The target is a bacterial KTSC domain-containing protein, possibly just one domain of it. The site considered here spans strand residues (Glu4 to Phe8, Leu18, Gly23 to Tyr25), a helical region from Thr46 to Lys56, and nearby loops.

Target sequence: MRFEDVYFSKEDRYSIGLETDSGRYYISIPVSNGLVDYEEYYAIDTEQYKLFLGNKSAAIPFVEACRRHEHDDLLIQKPGTNRGTPV

The binder was a 126-residue nanobody, with three variable loops (CDR1 to CDR3) on a supporting framework.

Starting sequence: EVQLVESGGGVVQPGGSLRLSCAASGFTISKAVMYWYRQAAGIERELIASIVWDGSTNYVKSVKGRFTISRDNSENTMYLQMNSLRAEDTGLYYCAKEYGDADDDVPPDAEVYLYWGQGTLVTVSS

Modelled complex:
Amino acid sequence: MRFEDVYFSKEDRYSIGLETDSGRYYISIPVSNGLVDYEEYYAIDTEQYKLFLGNKSAAIPFVEACRRHEHDDLLIQKPGTNRGTPV
Amino acid sequence: EVQLVESGGGVVQPGGSLRLSCAASGFTISKAVMYWYRQAAGIERELIASIVWDGSTNYVKSVKGRFTISRDNSENTMYLQMNSLRAEDTGLYYCAKEYGDADDDVPPDAEVYLYWGQGTLVTVSS
């Protein structure tokens, strides 16, 4: 797995990028479980990727849904037993 | 036909500056996602900078604050301004274009694919 960020939003704390080994696009968000900080990567399709890169405000509802665990089926890496919360 | 031609590489002392160019043809650079990659001897190419069609940029940590990606839409050319060069910046520098443009109707399941230039050599040595 090689996650390469194309765009980073400091204000809204998410990234958009490509996973170059599998050729998949993603949105990622930072999370913390109090012991470690890490990223959760959510697969997006090419249409979403182009939309979000062209209009960053359009990404916000998707990012917020990720924070509410409403897109867990899109997680590229399944969460463990001590899953962090969005930071 | 997408073509990318890098130029501007050369030999420079540590602390010096160099500007790379990537002349693009076969597409409109302002509608594309464009990249600079570099490759040191014996390792894989690494992404160092990106510019999206809306002008947004991103950099890897090792070059942030020293390198600046930009483009001139009237010349259809991308640039990489490299300042405060270090020996570890030595390598072959490639520009790349992501498949598809802002206006293209691409399938949702399309894979990531990049078009590559030939590379231009940067050597930082005393």
């Amino acid at each position: 797995m090689r996650f390469e960020d194309v765009y980073f939003s400091k204000e809204d704390r998410y990234s958009i990028g490509l996973e170059t080994d599998s050729g998949r696009y993603y949105i990622s968000i930072p999370v913390s479980n109090g012991l470690v900080d890490y990223e959760e990567y959510y697969a997006i399709d090419t249409e979403q990727y182009k939309l979000f890169l062209g209009n960053k405000s359009a990404a916000i509802p998707f990012v917020e849904a990720c924070r509410r665990h409403e897109h867990d089926d899109l997680l590229i890496q399944k969460p463990g037993t001590n899953r962090g919360t969005p930071v | 036909e997408v073509q990318l031609v890098e130029s501007g590489g050369g030999v420079v002392q540590p602390g010096g500056s160099l500007r790379l160019s990537c002349a693009a043809s076969g597409f409109t650079i302002s509608k594309a996602v464009m990249y600079w990659y570099r490759q040191a001897a014996g390792i894989e190419r690494e992404l160092i900078a990106s510019i999206v069609w809306d002008g947004s940029t991103n950099y890897v940590k090792s070059v942030k604050g020293r390198f600046t990606i930009s483009r001139d839409n009237s010349e259809n050319t991308m640039y990489l301004q490299m300042n405060s060069l270090r020996a570890e910046d030595t390598g072959l520098y490639y520009c790349a274009k992501e498949y598809g443009d802002a206006d293209d109707d691409v399938p949702p399941d399309a894979e990531v694919y990049l078009y590559w230039g030939q590379g231009t050599l940067v050597t930082v040595s005393s």

All structures were modeled, and the binding effects estimated from them have not been tested experimentally. Numbering runs sequentially along each chain and follows no antibody scheme. Each trial mutated the best binder so far, called the parent.

## Trial 1: D101A/P108V

These mutations replaced Asp101 and Pro108 in CDR3. Their contacts were unknown, because the starting design could not be placed reliably on the target. Predicted affinity was lower. The variant had no reliable placement either, leaving the loss unexplained.

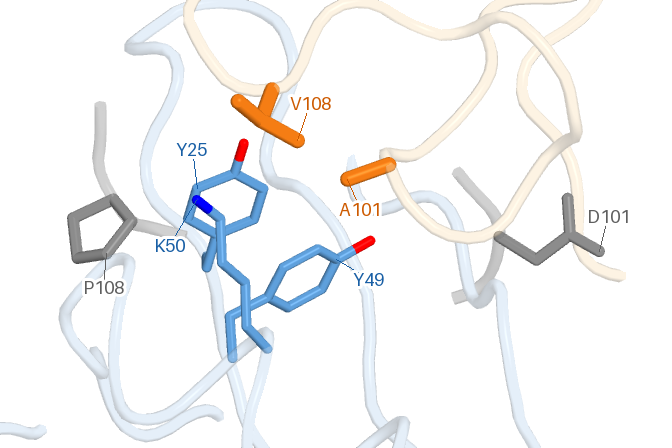
Overlay of D101A/P108V near target Tyr25, Tyr49 and Lys50, with old side chains gray, new ones orange and target residues blue. Each close-up shows one of several predicted models, with close polar atoms joined by dashes; a bond that most other predictions lack is treated as absent in the text.

## Trial 2: V52N

Val52 in CDR2, with no established partner, became the polar asparagine. This was expected to hurt. The binding geometry stayed uncertain and offered no explanation.

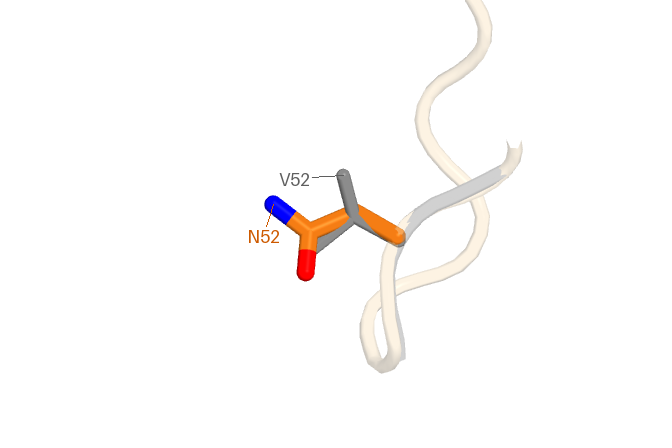
Overlay of V52N, with no target residue close enough to draw.

## Trial 3: E98K

This mutation reversed the charge of CDR3's Glu98, whose contacts were also undefined. The variant was a poorer predicted binder. Without a dependable complex, no particular interaction could be blamed.

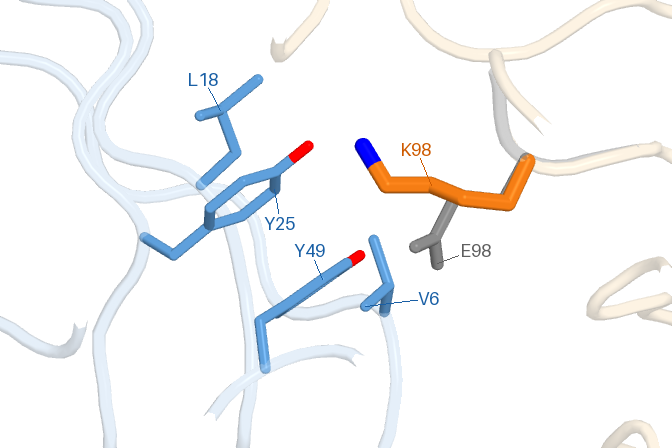
Overlay of E98K near target Val6, Leu18, Tyr25 and Tyr49.

## Trial 4: Y35P/E98R

In the same unplaced parent, Tyr35 of CDR1 became proline and Glu98 became arginine. Predicted affinity fell, and the complex remained unresolved. Backbone strain from proline or the reversed charge could have been responsible.

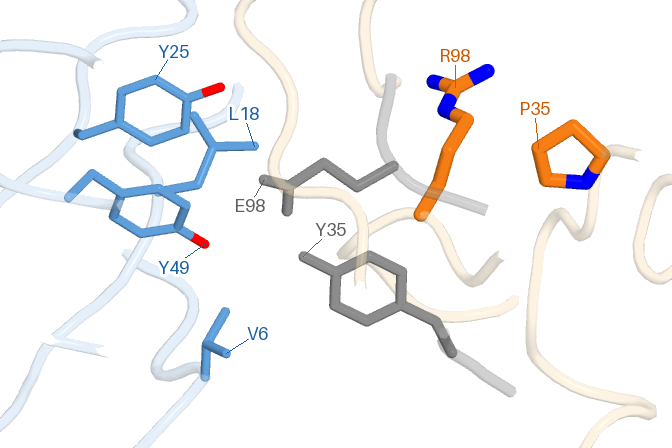
Y35P/E98R near target Val6, Leu18, Tyr25 and Tyr49.

## Trial 5: W53F/E111P

Trp53 in CDR2 became phenylalanine and Glu111 in CDR3 became proline; neither had known contacts. Predicted affinity was higher, and this became the parent.

The binder now had a credible placement, with Phe53 against target Leu53 and Gly54, and Pro111 grazing target Gly23 and Tyr25. A smaller ring may have fitted the helix better, or proline may have steadied CDR3, but their contributions could not be separated.

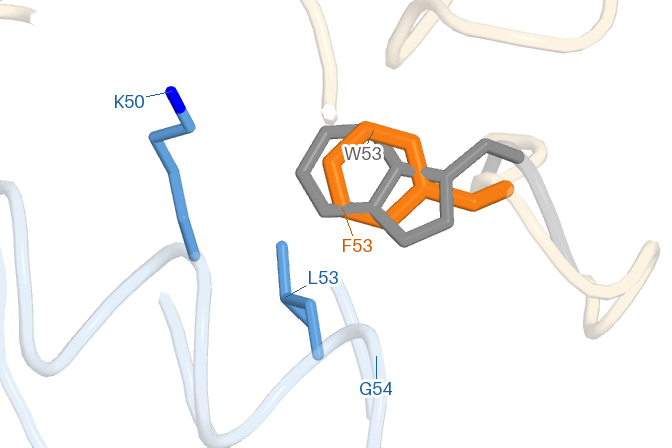
W53F near target Lys50, Leu53 and Gly54.

## Trial 6: E98F

Phenylalanine replaced binder Glu98, which hydrogen-bonded to target Tyr25 and lay against both it and Tyr49. Predicted affinity dropped sharply, and the placement became uncertain. The ring could not supply that hydrogen bond and may have crowded the tyrosines.

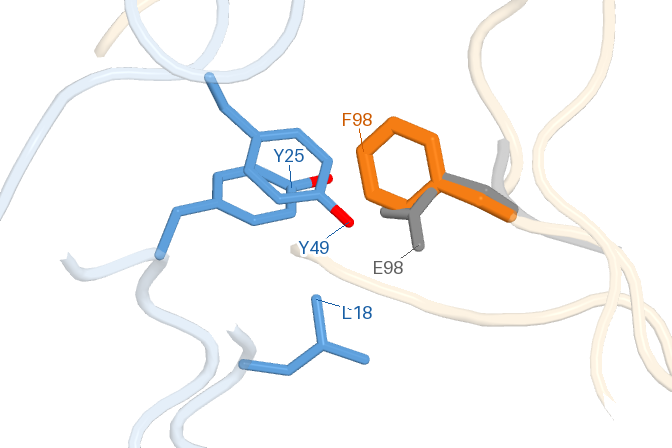
E98F overlaid on the parent complex, near target Leu18, Tyr25 and Tyr49.

## Trial 7: N58L

Asn58 in CDR2 hydrogen-bonded to the backbone of target Asp5 and touched target Val6. Changing it to leucine was expected to hurt badly. No reliable complex remained, probably because leucine, though similar in size, cannot satisfy a polar backbone group.

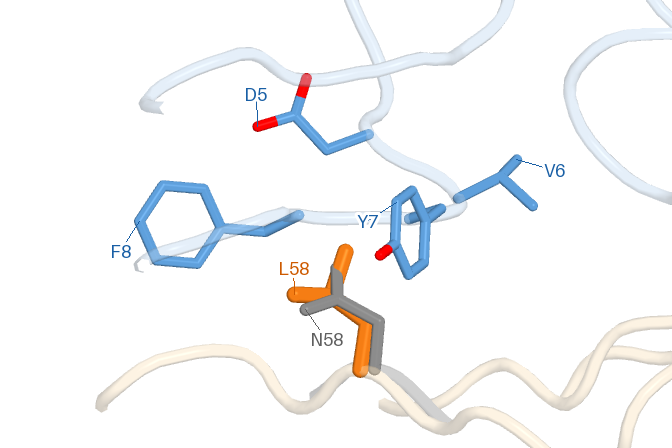
N58L beside target Asp5 to Phe8.

## Trial 8: V52T

Binder Val52, which rested on target Leu53, became threonine. The result was a far poorer predicted binder with no settled orientation. Threonine nearly matches valine's shape, so the likely problem was a hydroxyl in a hydrophobic contact.

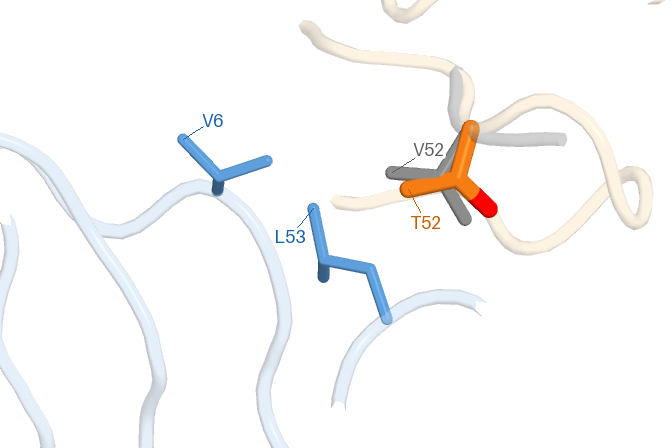
V52T overlaid near target Val6 and Leu53.

## Trial 9: A110V

Ala110 in CDR3, whose backbone hydrogen-bonded to target Thr46, became valine. The mutation was expected to help and was kept.

That bond persisted, and the backbone of framework Leu47 gained one to target Glu4. Valine added no contact of its own, so its branched side chain may have acted by restricting the loop's shape.

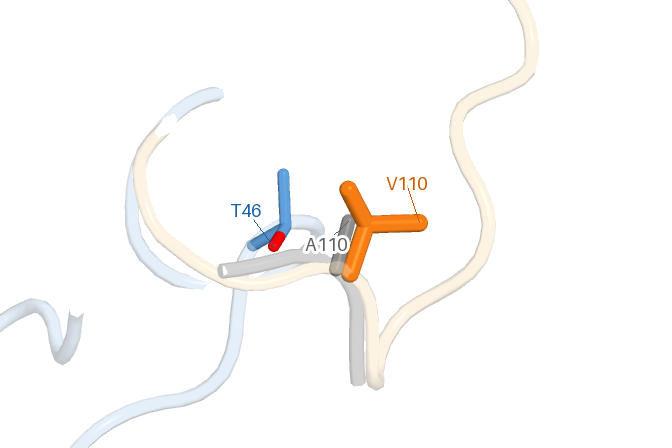
A110V beside target Thr46.

## Trial 10: V33D/E98D

Aspartate replaced both CDR1's Val33, which touched target Leu53, and binder Glu98, the partner of target Tyr25 and Tyr49. Predicted affinity was much lower, with no trustworthy placement. A charge beside leucine, an acid too short to reach Tyr25, or both could explain it.

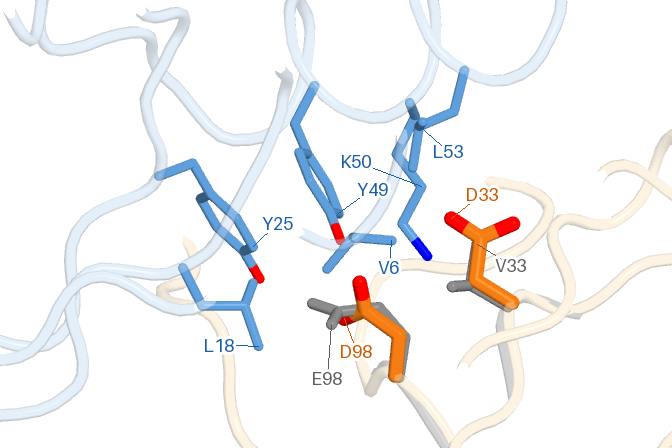
V33D/E98D overlaid near target Tyr25, Tyr49 and Leu53.

## Trial 11: S50F

Ser50 in CDR2 sat against target Val6 and hydrogen-bonded to its backbone. Phenylalanine here was expected to hurt severely. The modeled complex lost its definition, suggesting that a bulky ring without a hydroxyl did not suit such a close approach to the strand.

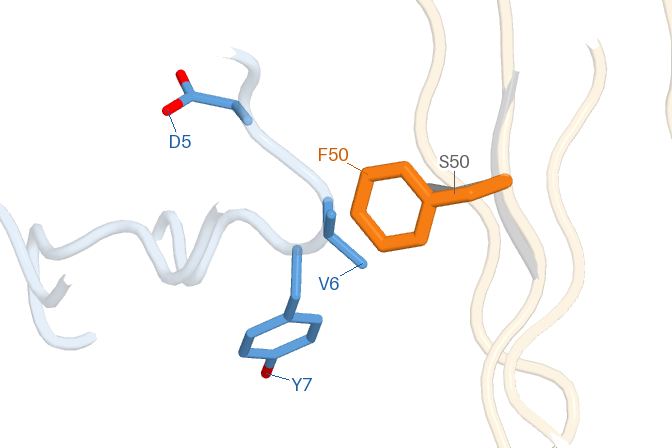
S50F overlaid beside target Asp5, Val6 and Tyr7.

## Trial 12: V110T

Threonine replaced binder Val110, which held target Thr46 through its backbone. Predicted affinity was lower.

That bond survived, and binder Glu98 gained one to target Tyr49, but binder Leu47 lost its bond to target Glu4. Since threonine is also branched, valine's advantage probably involved its nonpolar character as well as its shape.

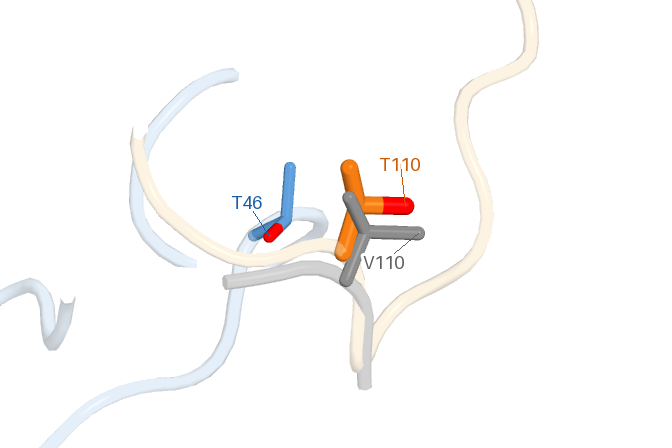
V110T beside target Thr46.

## Trial 13: V112L

Val112 in CDR3 nestled among target Leu18, Gly23, Arg24 and Tyr25, sharing a backbone-to-backbone hydrogen bond with Gly23. Leucine in its place gave a far poorer predicted binder that could not be positioned reliably. Both residues are hydrophobic, which pointed to a tight limit on size or shape.

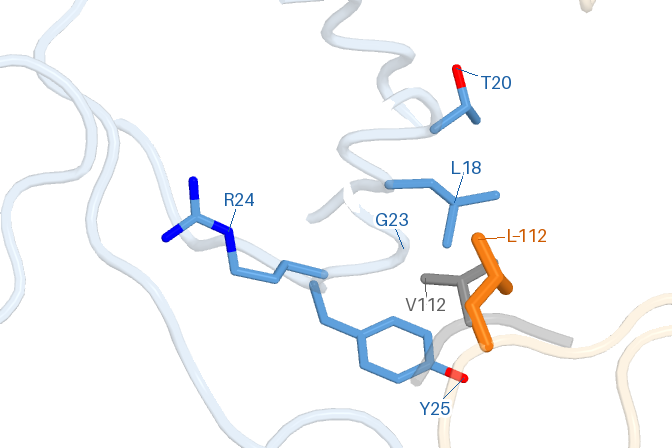
V112L among target Leu18, Thr20 and Gly23 to Tyr25.

## Trial 14: S56E/Y113F

These mutations changed CDR2's Ser56, which lay against target Tyr7, and CDR3's Tyr113, which only brushed target Tyr25. Predicted affinity fell steeply, and the geometry became unclear. The larger, charged glutamate was a plausible cause, although the lost tyrosine hydroxyl could not be excluded.

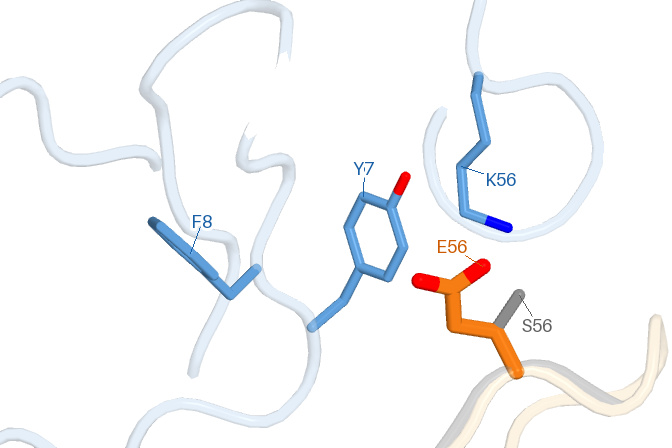
S56E overlaid near target Tyr7, Phe8 and Lys56.

## Trial 15: S50M/V52Q

Binder Ser50, bonded to the backbone of target Val6, became methionine, while binder Val52, against target Leu53, became glutamine. Together they were expected to hurt greatly, and no dependable complex emerged. Each echoed an earlier loss, adding bulk at 50 or polarity at 52, so either might have sufficed.

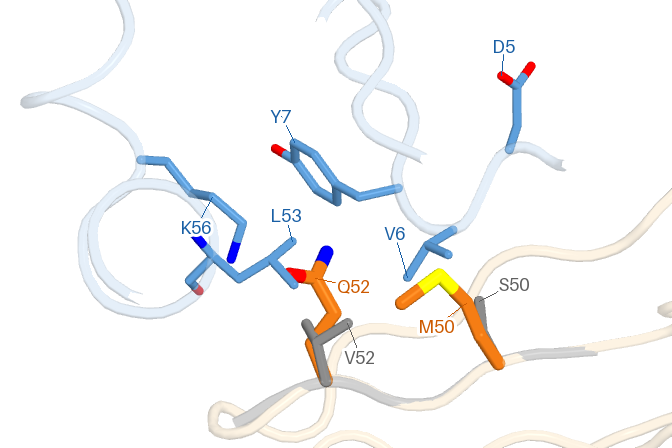
S50M/V52Q overlaid near target Val6, Tyr7 and Leu53.

## Trial 16: A102I

Ala102 in CDR3, which had no consistent target contact, became isoleucine. This was a better predicted binder and became the parent.

Ile102 hydrogen-bonded to target Lys50 through its backbone. Alanine has the same backbone groups, so the larger side chain probably favored a loop conformation that brought them within reach.

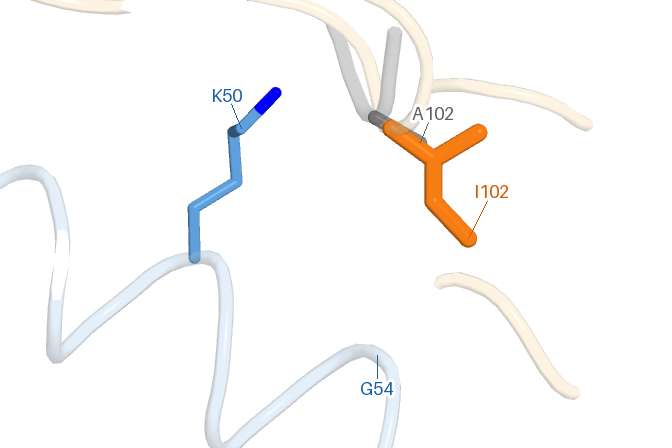
A102I near target Lys50 and Gly54.

## Trial 17: Y35T/S50R

Threonine replaced binder Tyr35, which touched target Val6 and Leu18 and hydrogen-bonded to target Tyr49. Arginine replaced binder Ser50 beside target Val6. Predicted affinity was far lower, and the placement was lost. Crowding at position 50 would fit the earlier results, though Y35T may have contributed.

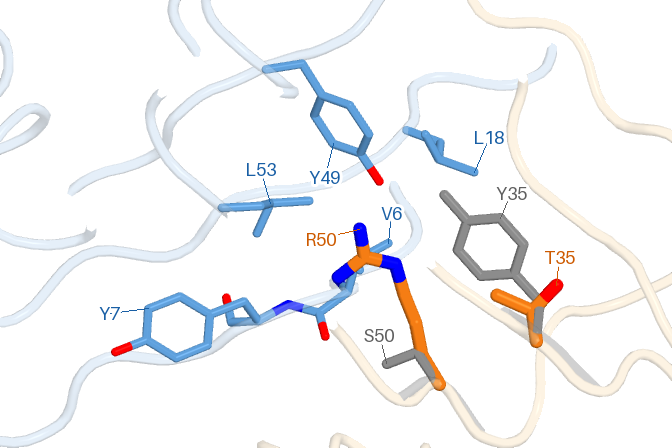
Y35T/S50R overlaid near target Val6, Leu18 and Tyr49.

## Trial 18: G100F

Gly100 in CDR3, also without a steady partner, became phenylalanine. Predicted affinity rose, and the mutation was carried forward.

The ring lay against target Thr46, Tyr49 and Lys50. Covering this face of the helix apparently outweighed the loss of a hydrogen bond between the backbone of binder Asp101 and target Lys50.

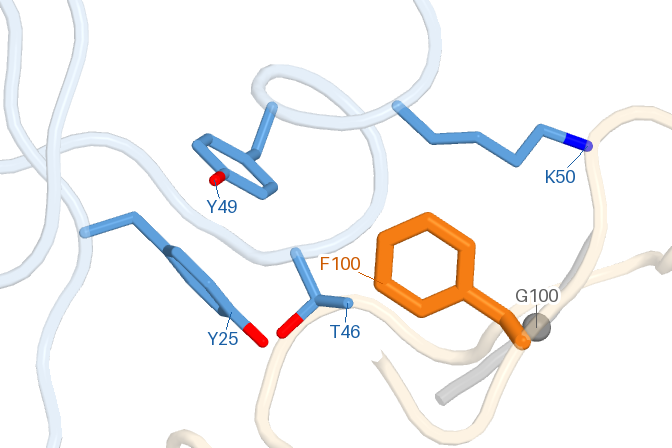
G100F near target Tyr25, Thr46, Tyr49 and Lys50.

## Trial 19: Y35L/P111S

Binder Tyr35, in contact with target Val6, Leu18 and Tyr49, became leucine. Binder Pro111, skimming target Gly23 and Tyr25, became serine. Predicted affinity was essentially unchanged, and the parent was retained.

Leu35 kept only the Val6 contact, while Ser111 remained peripheral. Binder Glu98 switched its hydrogen bond from target Tyr25 to Tyr49, and binder Pro108 gained a backbone bond to target Thr46 and contact with target Glu47. Binder Val33 and Asn58 lost their packing against target Leu53 and Val6, respectively. These gains and losses may have balanced.

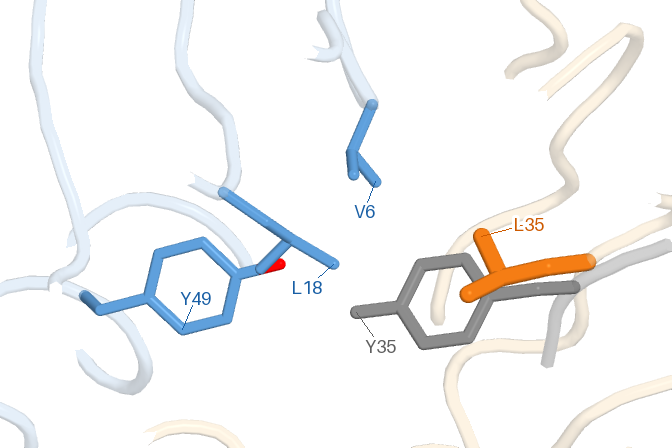
Y35L near target Val6, Leu18 and Tyr49.

## The resulting design

The best design came from trial 18 and carried W53F/G100F/A102I/A110V/E111P. It was a far better predicted binder than the start, with a confidently modeled interface.

Final sequence: EVQLVESGGGVVQPGGSLRLSCAASGFTISKAVMYWYRQAAGIERELIASIVFDGSTNYVKSVKGRFTISRDNSENTMYLQMNSLRAEDTGLYYCAKEYFDIDDDVPPDVPVYLYWGQGTLVTVSS

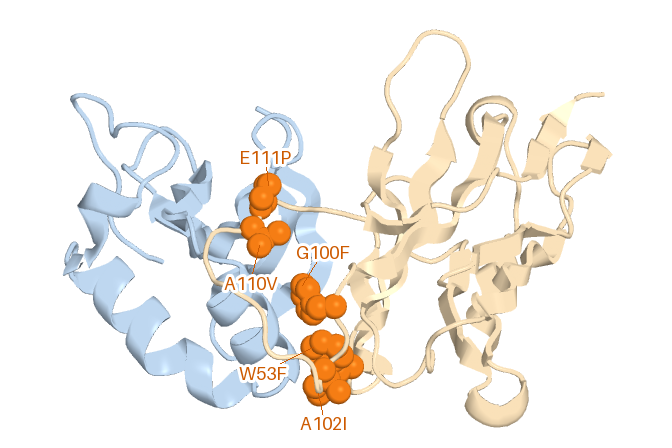
The final complex, with the target pale blue, the binder pale orange and side chains that differ from the start as orange spheres.

Along the target's strands, the predictions favored close fit and polar partners for the backbone. That meant keeping binder Ser50 and Asn58 for target Val6 and Asp5, Glu98 for target Tyr25, and the compact Val112 beside target Leu18 and Gly23. Framework Tyr37, Glu44, Arg45 and Leu47 also engaged target Arg2 and Glu4, but were never varied.

On the helical side, the predictions favored nonpolar side chains: binder Val33, Val52 and Phe53 around target Leu53, and Phe100 across target Thr46, Tyr49 and Lys50. A salt bridge from binder Asp54 to target Lys56 bordered this patch. Branched hydrophobic residues suited binder positions 102 and 110, even though both met the target through their backbones.

The binder changes to avoid were bulk at 50, a longer side chain at 112, polarity at 52 or 110, loss of the amide at 58, and replacement of Glu98. Positions 35 and 111 showed some latitude, at least for leucine and serine introduced together.